Varying a minibinder against ribosomal protein uS8

The target is uS8, a protein of the small ribosomal subunit. Its sequence is: MSMQDPIADMLTRIRNGQAASKVAVSMPSSKLKVAIAKVLKEEGYITGYSVAGDVKPELEIELKYFQGKPVVELIQRVSRPGLRIYKRTTDLPKVMGGLGVAIVSTSKGVMTDRAARKASMGGEIICYVA

The binder is a 74-residue minibinder, starting from: SFLEMLARMNERQLEVLHRRKSRELDAVSRFLNQHRDGDPGYRAAHARQIELIHEVMHIIAALRRARRERAANQ

The predicted pose of the binder on its target:
């Protein structure tokens, strides 16, 4: 079963899981979801992630807390099907003056706004995280 | 301005505003997740979501500042 915006669903599951103090959340895996999870892990927003299963692989995301509070305070879909938001390198947003990140899909992969600026690349703004 | 309003609010007022705006953002996001471009109100809801994201980011920043100041005074 496909849904209209699997990435928005992923981000909603993370928000809801953190609000419920869950250890982890699970969802159907995809290349894009795994790439987003990799960036979230590298930036310290989640504890880890894993993919399991052959026929219908599942992505599990281990949620991260500090002193009993979710590390992720904001995670929101920006580009949506039908309303894609693309930015050139110079127009890439800074989230909270650099204290957060924008996750950007570029021709060289999914990365943070900082990494995309270093590579002189623009792309589609997937989400904001802070 | 919104930023000037936040600057005049204490930590408790900021917490109340944060909860209210976060609920509003959640509601708009749920609407967007359940609809598509071309449905009535979709584009307006997307514009509102972006506005709320920026407002919530500013509230979070204001809360972080207020909490640091309280900790520094103890």
């Amino acid at each position: 079963m496909s849904m209209q915006d699997p990435i928005a669903d992923m981000l909603t599951r993370i928000r809801n899981g953190q609000a419920a103090s869950k250890v982890a959340v699970s969802m159907p895996s995809s290349k894009l979801k795994v790439a987003i999870a990799k960036v979230l892990k590298e930036e310290g927003y989640i504890t880890g992630y894993s993919v399991a299963g052959d026929v219908k692989p599942e992505l599990e995301i281990e949620l991260k807390y500090f002193q009993g509070k979710p590390v992720v305070e904001l995670i929101q879909r920006v580009s949506r099907p039908g309303l894609r938001i693309y930015k050139r390198t110079t127009d890439l947003p800074k989230v909270m003056g650099g204290l957060g990140v924008a996750i950007v899909s570029t021709s060289k992969g999914v990365m943070t706004d900082r990494a995309a600026r270093k590579a002189s690349m623009g792309g589609e703004i997937i989400c904001y995280v802070a | 301005s919104f930023l000037e309003m936040l600057a005049r609010m204490n930590e408790r007022q900021l917490e109340v505003l944060h909860r209210r705006k976060s609920r509003e953002l959640d509601a708009v996001s749920r609407f967007l997740n359940q609809h598509r471009d071309g449905d009535p109100g979709y584009r307006a809801a997307h514009a509102r979501q972006i506005e709320l994201i920026h407002e919530v980011m500013h509230i979070i920043a204001a809360l972080r500042r207020a909490r640091r100041e309280r900790a520094a005074n103890q």

The site on uS8 spans strands and nearby loops. At one end, the target's L74, V95, M96 and Y128 form a largely hydrophobic patch beside E73. Q76 lies in the middle, and the other end takes in the loop from R80 to L83, along with T12 on a helix and Q4 near the N-terminus. The binder meets this surface with helices 2 and 3 and the loop between them.

All structures and outcomes here are computed, not measured. Each variant is compared with the parent sequence, the best design up to that point.

1. What does I60M, in the binder's helix 3, do? Result: the variant ranks higher and becomes the parent sequence. I60 rests against the target's E73 and M96; methionine keeps both and also reaches L74 and A130. Its longer, flexible side chain probably covers the hydrophobic patch more fully than branched isoleucine can.

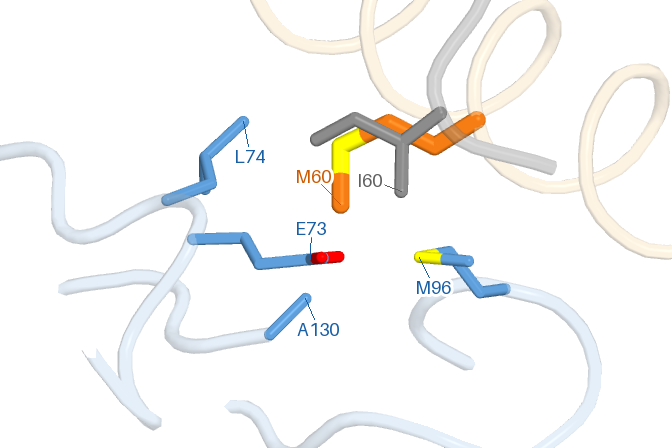
I60M, with the old side chain in gray, the new one in orange, and target residues E73, L74, M96 and A130 in blue. Only one of the repeated predictions is pictured each time, with dashes for its possible hydrogen bonds; a bond that most other predictions lack is treated as absent in the text.

2. How does D37V, in the binder's loop, fare? Result: it ranks about level, and the parent sequence stands. Aspartate touches the target's G82, while valine touches L83 as well. The added nonpolar contact brings no clear benefit, perhaps because it lies at the edge of the site.

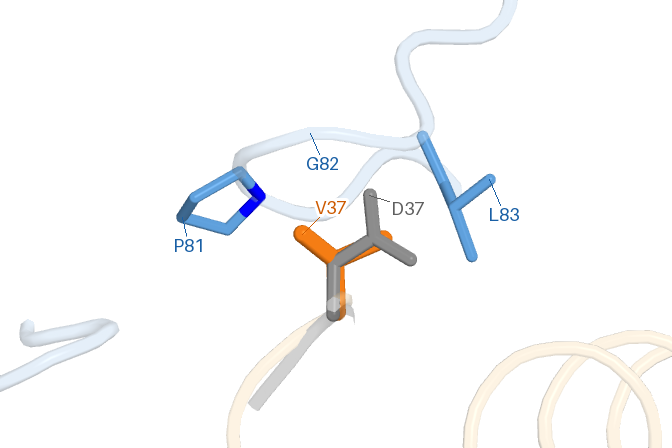
D37V beside target residues P81, G82 and L83.

3. What happens with M60Q and R64Q together in helix 3? Result: the pair ranks far lower and is dropped. In the parent sequence, M60 covers the hydrophobic patch, while R64 lies against the target's M96 and forms a salt bridge with E73. The variant cannot be placed reliably on the target. Glutamine is more polar than methionine and lacks arginine's charge, so either change could be responsible.

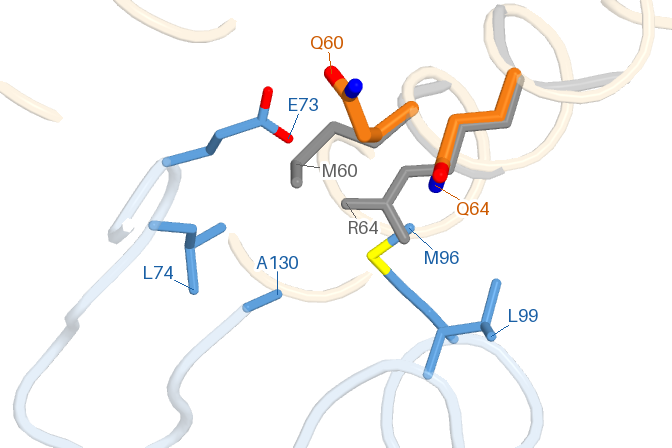
M60Q and R64Q, laid onto the earlier design's pose, near target residues E73, L74, M96, L99 and A130.

4. What about L25P, in helix 2? Result: this ranks far lower, so leucine stays. Proline still touches the target's Q76, as leucine does, but binder residues S29, N33 and Q49 lose hydrogen bonds to Q76, T12 and the R77 backbone, respectively. New contacts, including a salt bridge from the binder's D26 to the target's R15, do not compensate. Proline cannot donate a backbone hydrogen bond and may distort the helix.

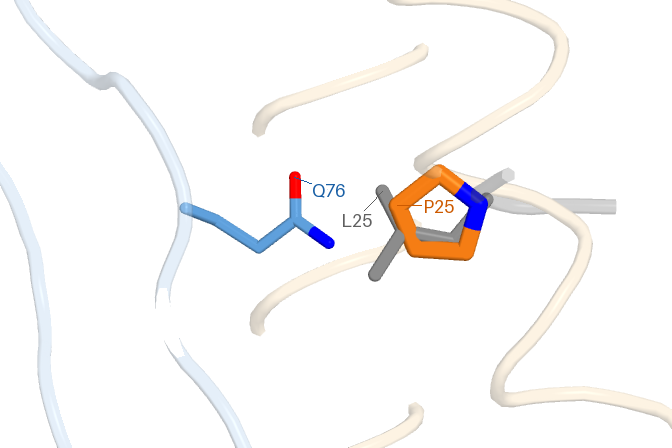
L25P next to the target's Q76.

5. How does L25E compare? Result: it also ranks far lower than the parent sequence. Glutamate keeps the contact with the target's Q76 and adds a hydrogen bond to it. However, the binder's S29 and Q49 lose their own bonds to Q76, and N33 loses its bond to the target's T12. Leucine seems to support this polar network without competing in it.

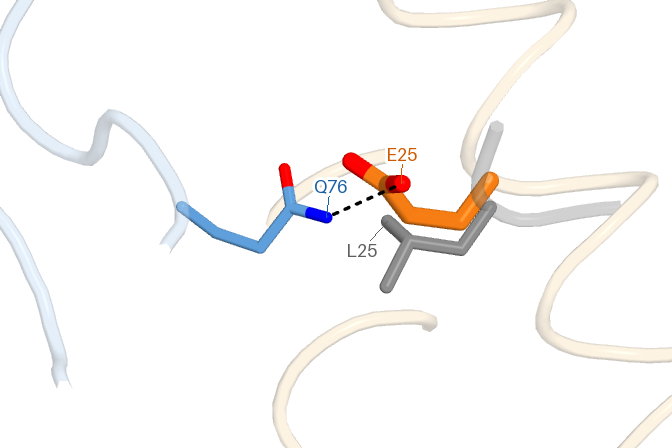
L25E alongside the target's Q76.

6. What is the effect of N33D, further along helix 2? Result: the ranking hardly moves, and N33 is retained. Asparagine hydrogen-bonds to the target's T12 and R80. Aspartate keeps the T12 bond and forms a salt bridge with R80, while the binder's Q49 loses its bond to that arginine. The gain and loss may cancel.

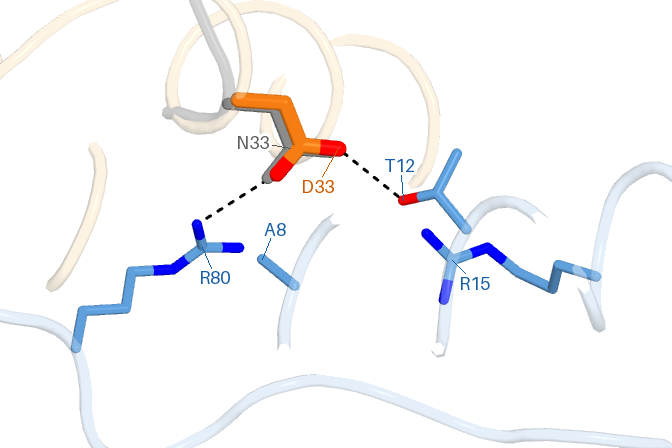
N33D among target residues A8, T12, R15 and R80.

7. Where does M57L, in helix 3, land? Result: it ranks higher and joins I60M in the parent sequence. Methionine contacts the target's V95, M96 and Y128; leucine keeps V95 and M96 and trades Y128 for L74. A compact hydrophobic side chain may fit this spot better, with less flexibility to give up on binding.

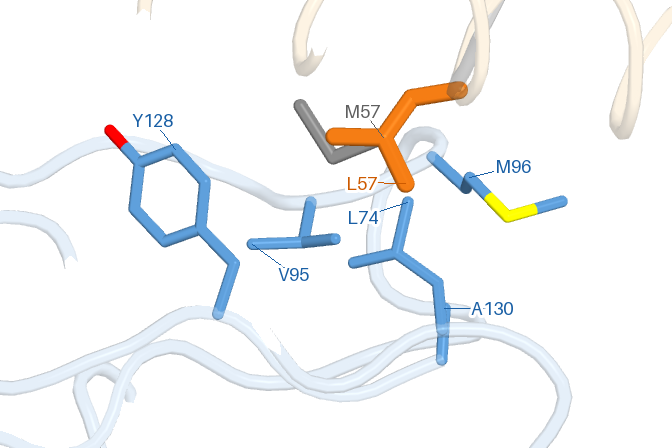
M57L with target residues L74, V95, M96, Y128 and A130.

8. What follows from N33S, in helix 2? Result: the variant ranks lower and is set aside. The hydrogen bonds to the target's T12 and R80 disappear, and serine finds no lasting partner, although the binder's I50 gains contact with the target's I85. Since aspartate is tolerated here, serine is probably just too short.

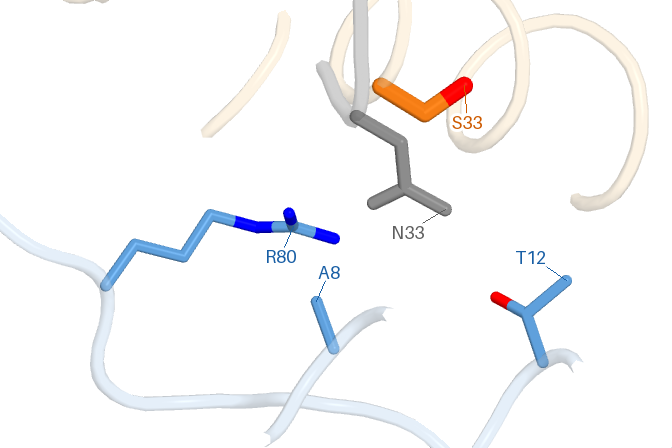
N33S near target residues A8, T12 and R80.

9. What does R23A do in helix 2? Result: the rank is essentially unchanged, and the parent sequence stays. Neither arginine nor alanine makes a persistent contact with uS8, and both suit a helix, which likely explains the indifference.

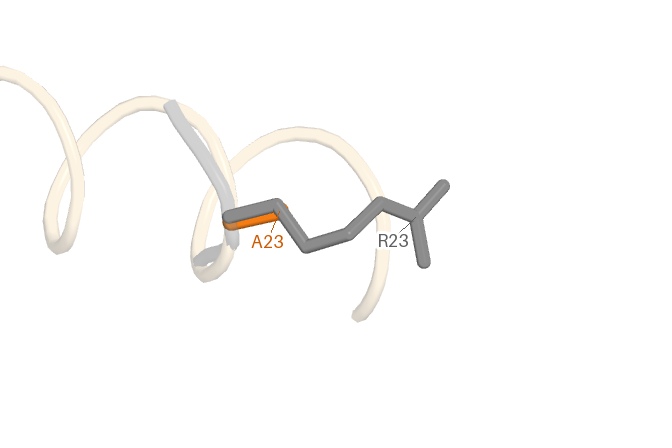
R23A, with no target residue close enough to be drawn.

10. How does L57N, in helix 3, fare? Result: it ranks far lower, and L57 remains. Leucine nestles against the target's L74, V95 and M96, whereas the asparagine variant has no dependable predicted placement. The side chains are similar in size, so the likely problem is burying a polar amide among hydrophobic neighbors.

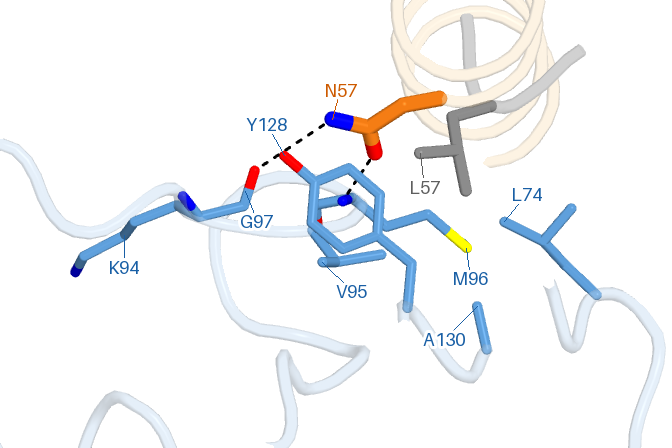
L57N with target residues including L74, V95, M96 and Y128.

11. What about L25F in helix 2, combined with R36D in the loop? Result: the combination ranks far lower, and neither change is kept. L25 and R36 ordinarily touch the target's Q76 and Q4, respectively, but how this variant sits is uncertain. A bulky ring, a reversed charge or both could be at fault.

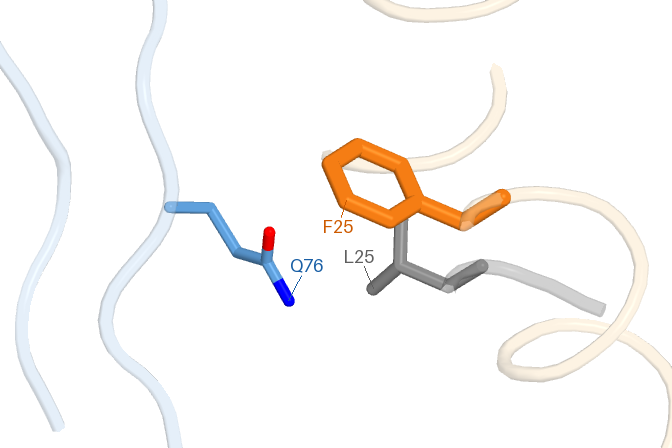
L25F beside the target's Q76.

12. Where does L32E, in helix 2, land? Result: it ranks on a par with the parent sequence and is not adopted. Glutamate lies along the target's R80, as leucine does, and adds a salt bridge to it. Elsewhere, the binder's D26 pairs with the target's R15, and its Y42 bonds to the target's P81 backbone. These gains leave the flat outcome unexplained, though exposed charges often interact nearly as well with water.

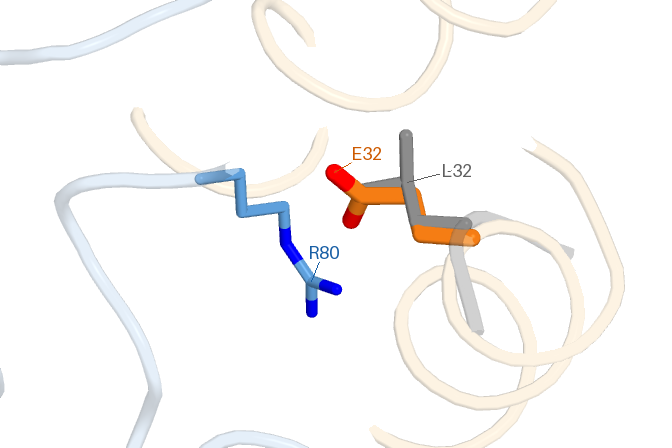
L32E next to the target's R80.

13. What happens with I53Y, in helix 3? Result: the variant ranks far lower and is discarded. Isoleucine sits against the target's Q76 and Y128, near the center of the site. With tyrosine, no trustworthy arrangement of the complex emerges, suggesting that the ring is hard to accommodate there.

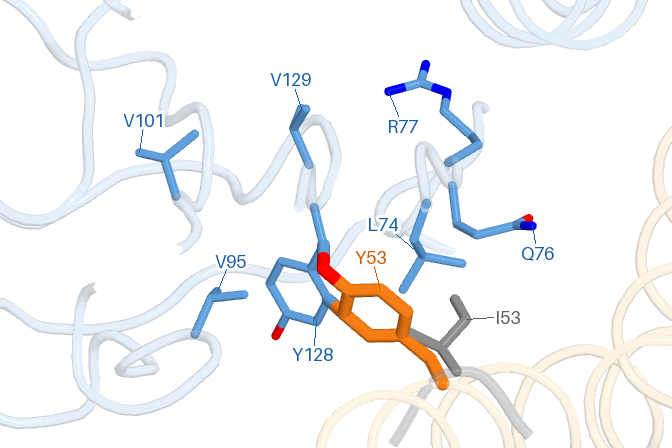
I53Y among target residues including L74, Q76, V95 and Y128.

14. How do N33W in helix 2 and L57W in helix 3 do together? Result: they rank far lower, leaving the parent sequence as it is. N33 normally bonds to the target's T12 and R80, and L57 meets its hydrophobic patch. The variant's position on uS8 is unresolved. Tryptophan could crowd either spot, but the effects cannot be separated.

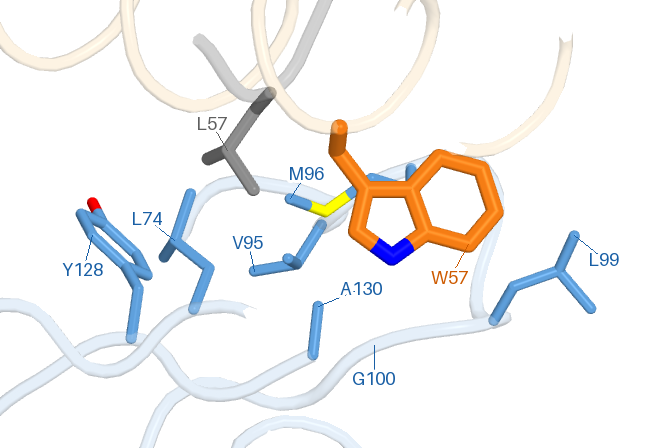
L57W with target residues including L74, V95, M96 and Y128.

15. What does L57F do by itself? Result: it ranks far lower, so leucine is kept. Phenylalanine retains the contacts with the target's L74, V95 and M96 and adds Y128, while the binder's Q49 loses its hydrogen bond to the target's R80. These contacts do not account for so large a drop. The rigid ring may fit poorly in a space that accepts leucine or methionine.

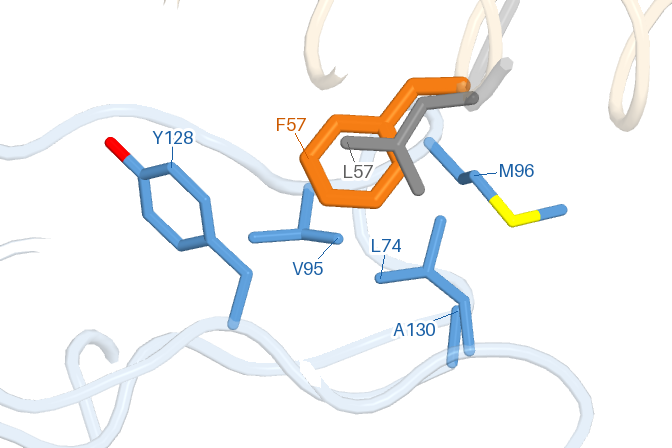
L57F amid target residues L74, V95, M96, Y128 and A130.

16. How does I53V, in helix 3, compare? Result: valine ranks lower, and I53 stays. Both residues touch the target's Q76 and Y128, but the binder's Q49 now loses hydrogen bonds to the target's Q76 and R80. Valine is a carbon smaller and probably fills the space less snugly.

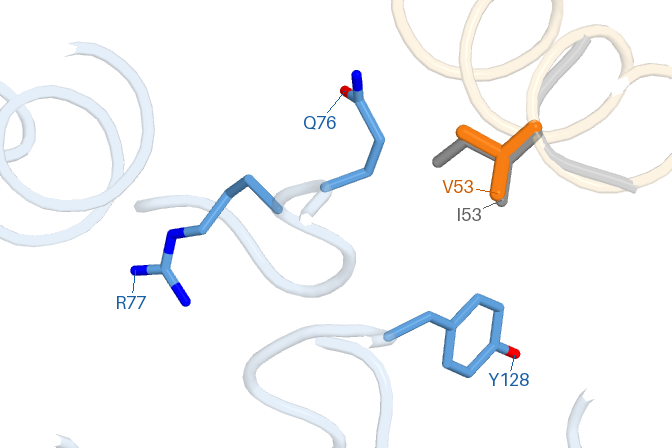
I53V beside target residues Q76, R77 and Y128.

17. What comes of D37A in the loop together with Q49N in helix 3? Result: the variant ranks higher, and both changes enter the parent sequence. D37 rests on the target's G82, whereas alanine only grazes P81 and G82. Q49 hydrogen-bonds to the target's Q76, R80 and R77 backbone, whereas asparagine just brushes R77 and R80. The binder's R36 gains a hydrogen bond to the target's S2. The contacts do not readily explain the improvement, and neither change can be credited alone, but Q49's bonds appear dispensable in this setting.

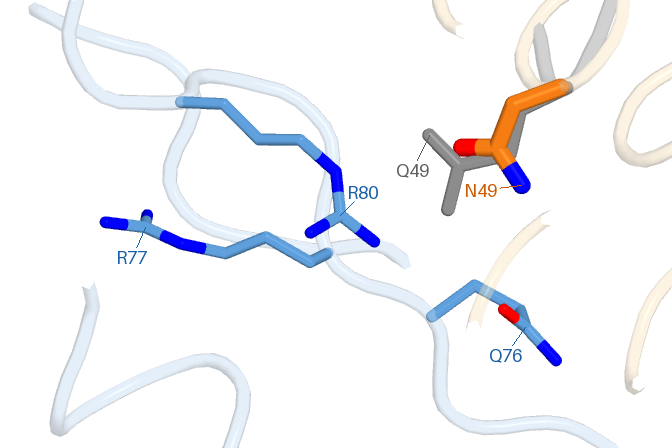
Q49N near target residues Q76, R77 and R80.

18. What is the effect of I53H, in helix 3? Result: it ranks far lower and is not carried forward. Isoleucine's packing against the target's Q76 and Y128 gives way to a complex that cannot be modelled with confidence. Taken with tyrosine and valine, this suggests that the position needs an aliphatic side chain of about isoleucine's size.

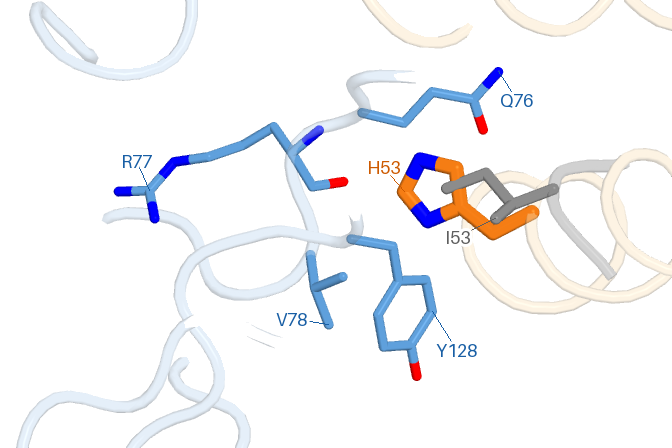
I53H with target residues Q76, R77, V78 and Y128.

The best design overall carries D37A, Q49N, M57L and I60M. It ranks far higher than the start, and its interface is predicted with confidence. Its sequence is: SFLEMLARMNERQLEVLHRRKSRELDAVSRFLNQHRAGDPGYRAAHARNIELIHEVLHIMAALRRARRERAANQ

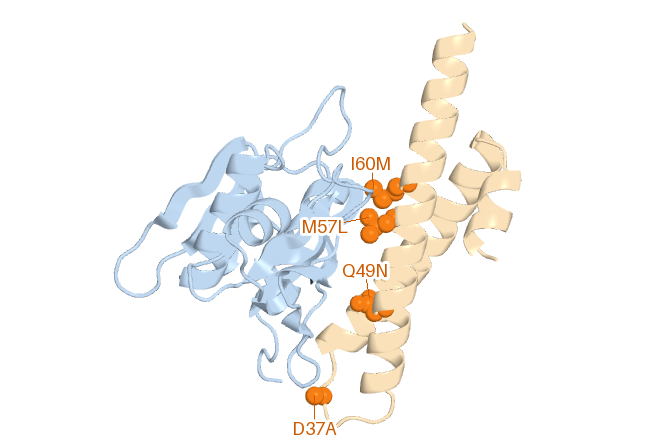
The whole final complex, with the target in pale blue, the binder in pale orange and the side chains that differ from the start as orange spheres.

What does uS8 want from a binder? The predictions favor well-fitted, nonaromatic hydrophobic side chains along helix 3: isoleucine at 53 against the target's Q76 and Y128, leucine at 57 against L74, V95 and M96, and methionine at 60 reaching L74 and A130. The binder's R64 borders this patch with a salt bridge to the target's E73, though its contribution is never isolated.

On helix 2, they favor leucine at 25 beside the target's Q76, and asparagine or aspartate at 33 to reach T12 and R80. Binder residues S29, Y42 and H46 add hydrogen bonds in the final model but are untested. Positions 23, 32 and 37 tolerate the changes tried, and A37 with N49 is favored as a pair.

The predictions argue against rings at 53 or 57, a polar side chain at 57, proline or glutamate at 25, and shorter side chains at 33 or 53. An extra contact or salt bridge does not by itself lift a variant; on this surface, size and shape appear to matter more.